# A minibinder meets a RidA family protein

The starting design is an 81-residue minibinder that sits against a RidA family protein from Gammaproteobacteria, using its first helix and third strand. All structures here are computed, and every verdict on binding is a prediction from those models rather than a measurement.

Target sequence: MSSNTKYLRGPFDWARNLEYSQAVKTQGLVFVSGQYGAGSEGEVVSDDFREQTIATFENLKKVLQASGSDFSKVVQMKCYILDGADYPIFKEVRRSFMPEGVSPASVVMCVPAFAFKGMKIEVEAVAEV

Starting design: SNMTEDEIRYAIFQILKQFDMSKLNDEKIERIKEKAKERGLDVDVELIEKARGDDDNYYVIKIIAKTPNLSATFKIKVFLD

Structure prediction before any mutation:
Amino acid sequence: MSSNTKYLRGPFDWARNLEYSQAVKTQGLVFVSGQYGAGSEGEVVSDDFREQTIATFENLKKVLQASGSDFSKVVQMKCYILDGADYPIFKEVRRSFMPEGVSPASVVMCVPAFAFKGMKIEVEAVAEV
Amino acid sequence: SNMTEDEIRYAIFQILKQFDMSKLNDEKIERIKEKAKERGLDVDVELIEKARGDDDNYYVIKIIAKTPNLSATFKIKVFLD
Repeated sequence: MSSNTKYLRGPFDWARNLEYSQAVKTQGLVFVSGQYGAGSEGEVVSDDFREQTIATFENLKKVLQASGSDFSKVVQMKCYILDGADYPIFKEVRRSFMPEGVSPASVVMCVPAFAFKGMKIEVEAVAEV
Repeated sequence: SNMTEDEIRYAIFQILKQFDMSKLNDEKIERIKEKAKERGLDVDVELIEKARGDDDNYYVIKIIAKTPNLSATFKIKVFLD
């Protein structure tokens, strides 16, 4: 068993110079930092919750792929939203990205604030590699 | 130090991210309070609502967070999905 730890700075150009990793691979798992609806420059792409959620899951998909993983290998997903009224939309979008039969350990929490103005959602994940 | 309400809100989010909020009990509440104290916050946590339904299982906690200069109150809803 490898104990090597690898820090992934990509795949997003805007994030390469940040002081934290987009993902960390260790012991056959990848721990993905919270993804949000970031555009090509790291800006929040929309003030619409559905559009942000789709962008969030697209970004999560890219980080998983860059880590040698994919949604079929996700074992835990922690989801944070501002407004509980958006929960049905969140479930709908998540369903469209998750393969059938994949049910990671999951929680959705309404939180009081995010790091960037305009953020309505953030998703963390743990996956097998 | 003089935390703003926005800074208090963000600090609480950062603390809660450290816990598995799909399960809440008295021990976890005390650990949340300890983490908040490390950041200069006195926090009280009260379970105020639980619901079970076909599509929505959730609970709601009320958090009162205090510094020497400011008190902030807000609700956190956690969906158990």

On the binder's helix, Arg9, Tyr10 and Phe13 cover the target loop from Val111 to Ala115, and Leu16 rests on target Met109. Phe13 and Lys17 both touch target Tyr80, and Lys17 forms salt bridges with target Glu122 and Glu124.

On the binder's strand, Lys77 and Phe79 pair backbone to backbone with target Cys110 and Val108, while Phe74, Ile76 and Val78 cover target Met109 and Pro112. Just beyond, Asp81 hydrogen-bonds to target Tyr87 and Ser106 and forms a salt bridge with target Arg94.

Each variant is built on, and compared with, the best design so far: the parent sequence.

## Leu55, Leu76 and Leu79

With leucine in place of Asp55, Ile76 and Phe79, predicted affinity falls. In the parent, Ile76 lies against target Met109 and Pro112, Phe79 against Gly84, Tyr87, Val108 and Cys110, and Asp55 grazes Lys91. The variant cannot be placed reliably on the target, so its contacts offer no explanation.

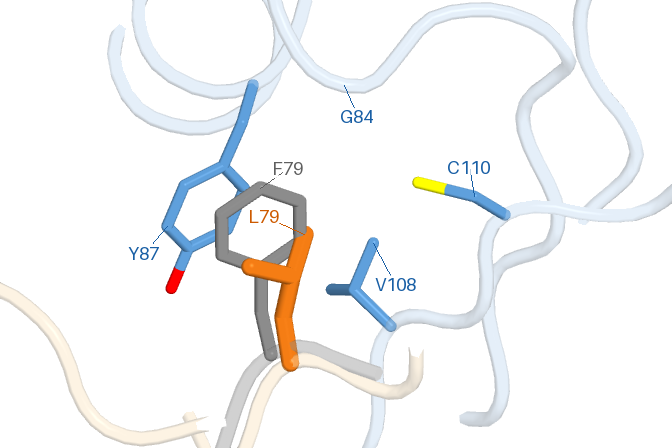
Leucine in place of Phe79 near target Gly84, Tyr87, Val108 and Cys110, with the old side chain gray, the new orange and target residues blue. Dashes in these pictures mark polar contacts in a single prediction; the discussion ignores those that don't recur across predictions.

## Leu19, Thr53 and Trp58

The binder takes leucine in place of Phe19, threonine in place of Gly53 and tryptophan in place of Tyr58, and its modelled grip is about unchanged. Either residue at loop position 19 only brushes target Lys78, and the other two positions make no lasting contact. Binder Ser22 and Phe79 lose touch with target Val107 and Cys110, respectively, at no evident cost.

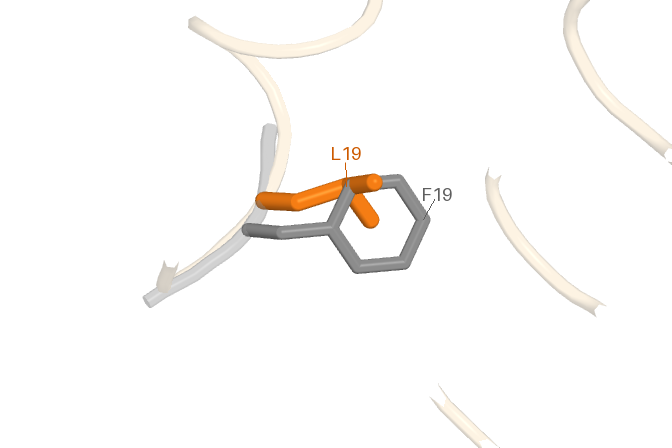
Leucine in place of Phe19, with no target residue close enough to show.

## Leu19, Glu56 and Lys69

Leucine in place of Phe19, glutamate in place of Asp56 and lysine in place of Asn69 are expected to leave binding much as it is. Among these loop residues, the longer Glu56 settles against target Tyr87, which aspartate only grazes, without apparent benefit.

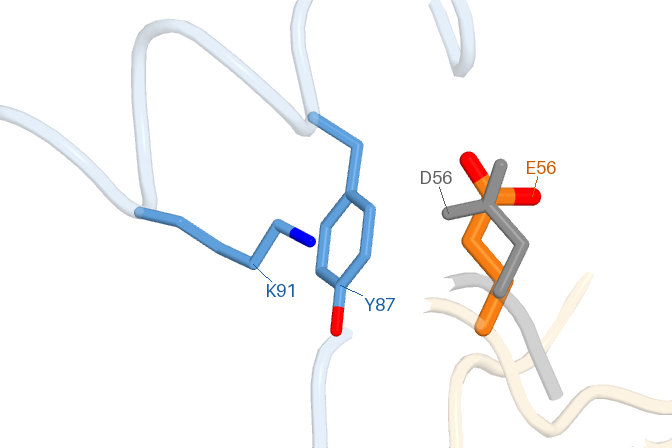
Glutamate in place of Asp56, near target Tyr87 and Lys91.

## Leu19, Ala34 and His52

For leucine in place of Phe19, alanine in place of Glu34 and histidine in place of Arg52, predicted binding is flat. Positions 34 and 52 lie outside the interface, and binder Phe74's loss of contact with target Pro112 seems tolerable. Position 19 apparently has little need of its ring.

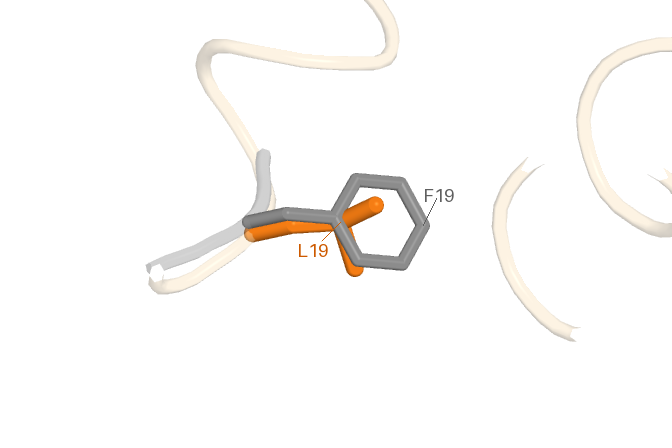
Leucine in place of Phe19, with no target residue in close range.

## Lys9, Gln10 and Glu56

With lysine in place of Arg9, glutamine in place of Tyr10 and glutamate in place of Asp56, computed affinity stays level. Lys9 keeps the contact with target Pro112, and Glu56 skims Tyr87. Gln10 trades target Ala115 for Ala113, stays against Phe114 and hydrogen-bonds to its backbone, perhaps compensating for the lost ring.

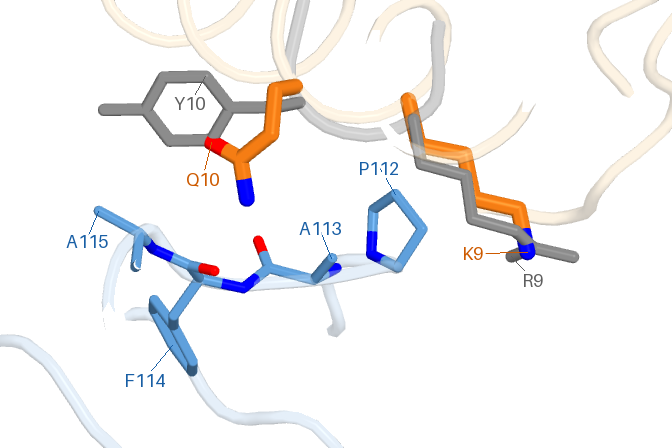
Glutamine in place of Tyr10 and lysine in place of Arg9, along target Pro112 to Ala115.

## Glu56 and Lys69

Given just glutamate in place of Asp56 and lysine in place of Asn69, the binder keeps about the same predicted grip. Glu56 leans on target Tyr87, again to little effect, while Lys69 finds no regular partner.

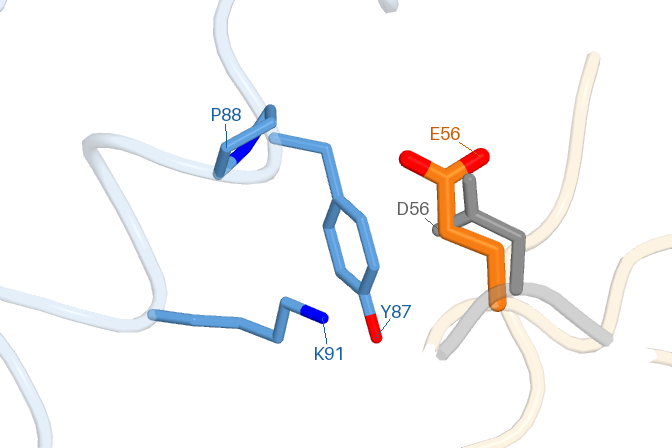
Glutamate in place of Asp56, beside target Tyr87, Pro88 and Lys91.

## Glu74, Glu79 and Glu81

Glutamate in place of Phe74, Phe79 and Asp81 is expected to leave binding about the same. Glu74 still meets target Pro112, and Glu81 preserves aspartate's hydrogen bonds and salt bridge. Glu79 gives up target Gly84 and Cys110 but retains Tyr87 and the backbone bond to Val108. Strand pairing may matter more here than either aromatic ring.

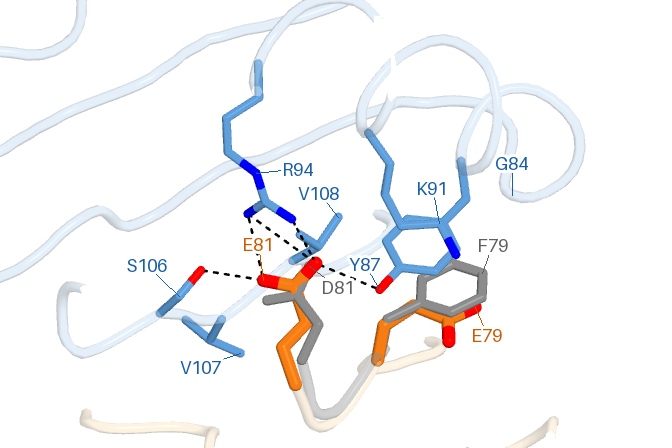
Glutamate in place of Phe79 and Asp81, near target Tyr87, Arg94, Ser106 and Val108.

## Phe56, Tyr79 and Phe81

For phenylalanine in place of Asp56 and Asp81, with tyrosine in place of Phe79, predicted binding is down. No dependable model of the complex emerges. One possible reason is that phenylalanine cannot reproduce Asp81's polar bonds to target Tyr87, Ser106 and Arg94.

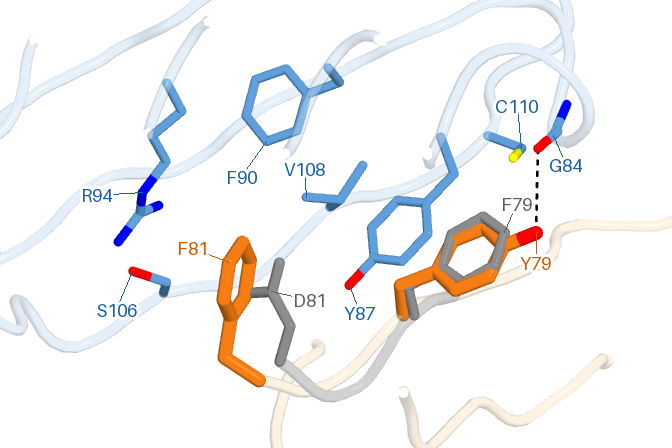
Tyrosine in place of Phe79 and phenylalanine in place of Asp81, near target Tyr87, Arg94 and Val108.

## Leu14, Lys46 and Glu55

With leucine in place of Gln14, lysine in place of Glu46 and glutamate in place of Asp55, predicted affinity rises. The contacts do not explain why: positions 14 and 46 have no stable target partner, position 55 still only grazes target Lys91, and binder Phe79 loses target Cys110. All three substitutions enter the parent sequence.

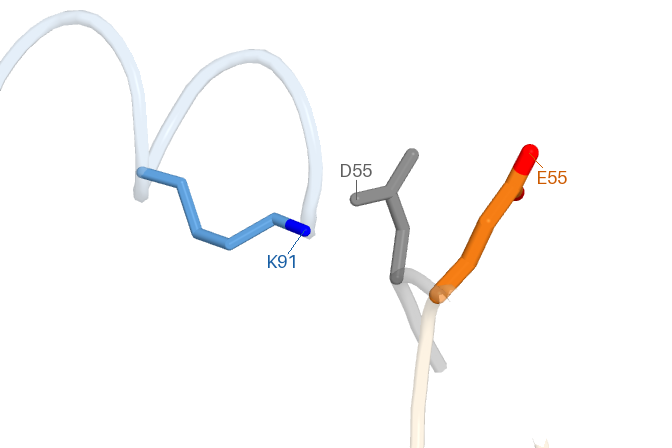
Glutamate in place of Asp55, near target Lys91.

## Glu12, Glu56 and Ala78

The binder receives glutamate in place of Ile12 and Asp56, plus alanine in place of Val78, and its modelled grip loosens sharply. In the current parent, Ile12 touches target Pro112 and Asp56 forms a salt bridge with target Lys91. Both contacts disappear, and the small Ala78 scarcely reaches target Met109. Lost hydrophobic packing is a plausible cause, though no substitution is isolated.

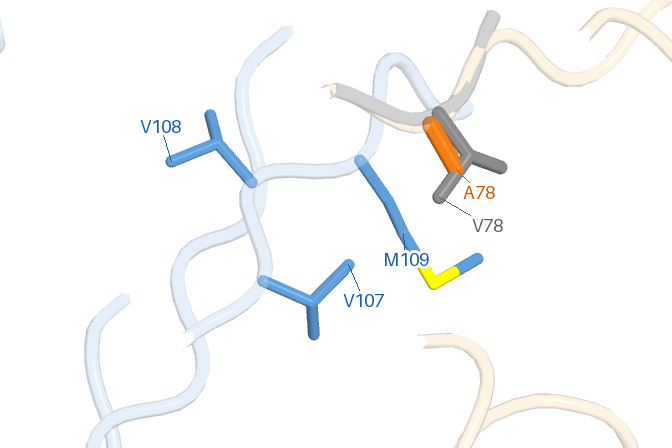
Alanine in place of Val78, opposite target Val107, Val108 and Met109.

## Lys51 and Arg62

Lysine in place of Ala51 and arginine in place of Lys62 are expected to improve binding. These positions, on the binder's first and second strands, make no consistent target contact before or after, leaving the gain unexplained. Both substitutions are carried forward.

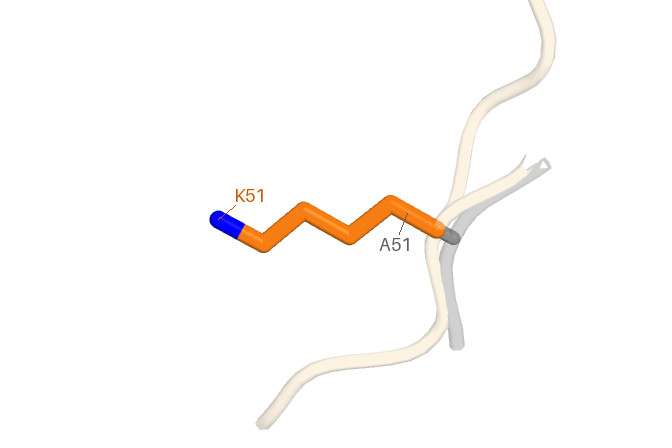
Lysine in place of Ala51, with no target residue near enough to draw.

## Met13, Trp16 and Arg77

For methionine in place of Phe13, tryptophan in place of Leu16 and arginine in place of Lys77, predicted binding is far down. Met13 keeps target Val111 and Phe114 but loses Tyr80 and Glu122. Trp16 still meets target Met109 and Arg77 still pairs with Cys110, while binder Ser22 and Ile76 slip off Val107 and Pro112. The missing ring, tryptophan's bulk or both could be responsible.

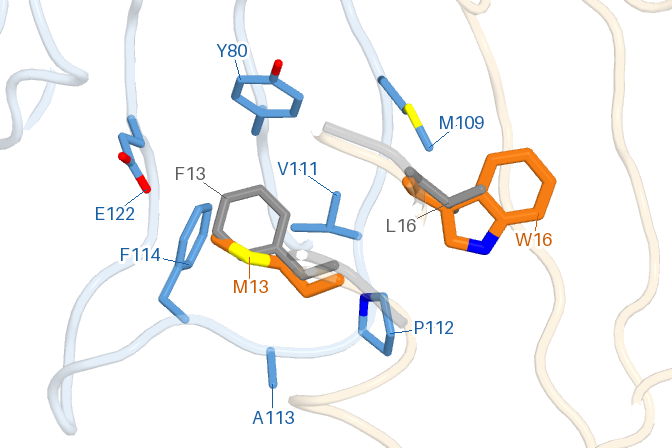
Methionine in place of Phe13 and tryptophan in place of Leu16, near target Tyr80, Met109, Phe114 and Glu122.

## Arg17, Ala29 and Lys69

With arginine in place of Lys17, alanine in place of Ile29 and lysine in place of Asn69, computed affinity rises. Arg17 keeps target Tyr80 and the salt bridges to Glu122 and Glu124, and adds a backbone hydrogen bond to target Lys78, although binder Ser22 leaves Val107. Arginine's broad charged group may suit the paired acids. Ala29 and Lys69 lie off the interface but could contribute, and all three join the parent sequence.

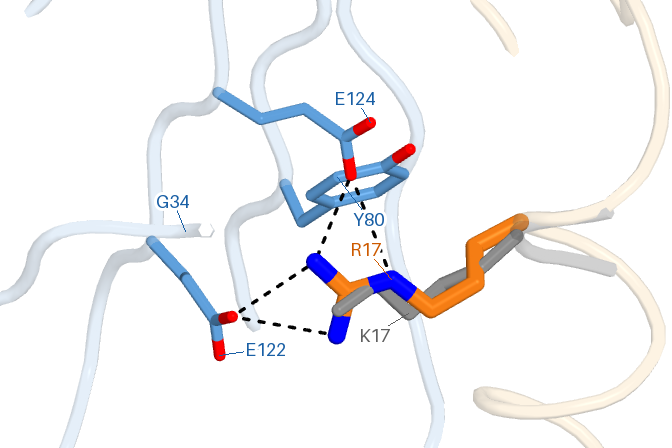
Arginine in place of Lys17, among target Gly34, Tyr80, Glu122 and Glu124.

## Phe10 and Tyr81

The binder takes phenylalanine in place of Tyr10 and tyrosine in place of Asp81, and its predicted grip loosens. Phe10 keeps the same partners. Tyr81 lies against target Tyr87, Arg94, Ser106 and Val108 but forfeits the salt bridge and hydrogen bonds, suggesting that packing is a poor substitute for an acid here.

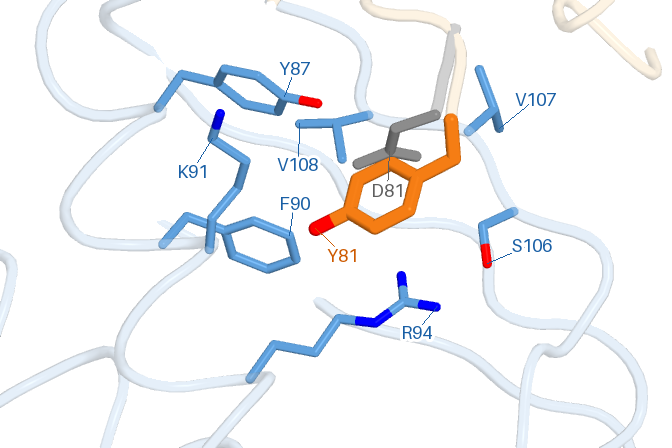
Tyrosine in place of Asp81, near target Tyr87, Arg94, Ser106 and Val108.

## Val13 and Tyr79

Valine in place of Phe13 and tyrosine in place of Phe79 are expected to weaken binding greatly. Tyr79 adds a hydrogen bond to target Gly84's backbone and a contact with Cys110. The short Val13, however, touches target Val111 and Pro112 while losing Tyr80, Phe114 and Glu122, and binder Ile12 leaves Pro112. These helix losses seem the likelier cause.

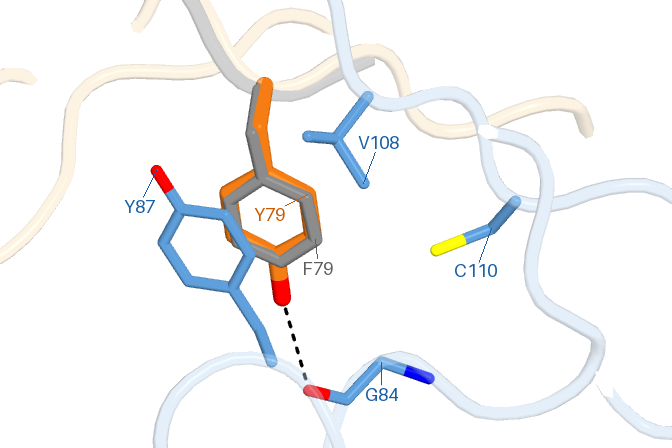
Tyrosine in place of Phe79, beside target Gly84, Tyr87, Val108 and Cys110.

## Gln13, Ile74 and Tyr76

For glutamine in place of Phe13, isoleucine in place of Phe74 and tyrosine in place of Ile76, predicted binding is down steeply. Gln13 hydrogen-bonds to target Ala113's backbone but abandons Tyr80, Phe114 and Glu122. Ile74 hardly reaches target Pro112, Tyr76 exchanges Met109 for Val111, and binder Tyr10 and Ile12 also shed contacts. Removing Phe13 again looks costly, though it never changes alone.

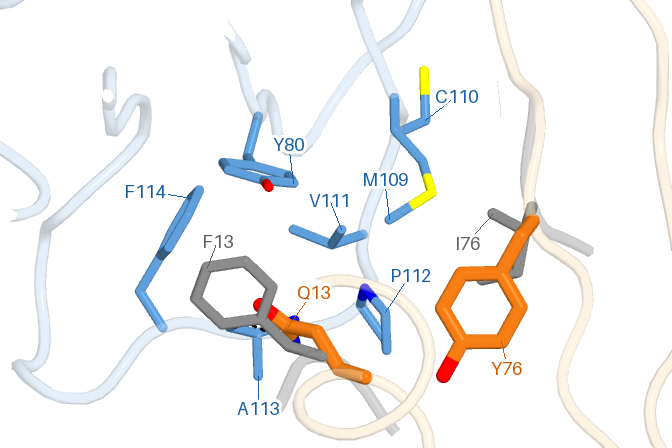
Glutamine in place of Phe13 and tyrosine in place of Ile76, near target Tyr80 and Met109 to Phe114.

## The final design

The best design carries Leu14, Arg17, Ala29, Lys46, Lys51, Glu55, Arg62 and Lys69. It is predicted to bind far better than the start, with a confidently modelled interface.

Final sequence: SNMTEDEIRYAIFLILRQFDMSKLNDEKAERIKEKAKERGLDVDVKLIEKKRGDEDNYYVIRIIAKTPKLSATFKIKVFLD

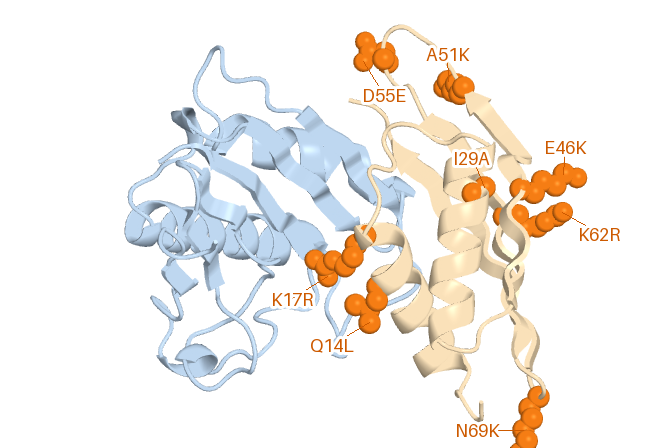
The final complex, with the target pale blue, the binder pale orange and changed side chains as orange spheres.

## What this target wants

The predictions favor a helix with phenylalanine at binder position 13, spanning target Tyr80 and Phe114, and a positive residue at 17, arginine in the best design, facing Glu122 and Glu124. They favor hydrophobic side chains at binder positions 12, 16, 76 and 78 over target Met109 and Pro112, backbone pairing through 77 and 79, and an acid at 81 for target Arg94.

Binder positions 9, 10, 19, 74 and 79 tolerate some change, and several gains come without any clear explanation in the contacts. Although substitutions always come in groups, the predictions argue against replacing Phe13, putting an aromatic ring at 81, or thinning the hydrophobic cover over target Met109 and Pro112.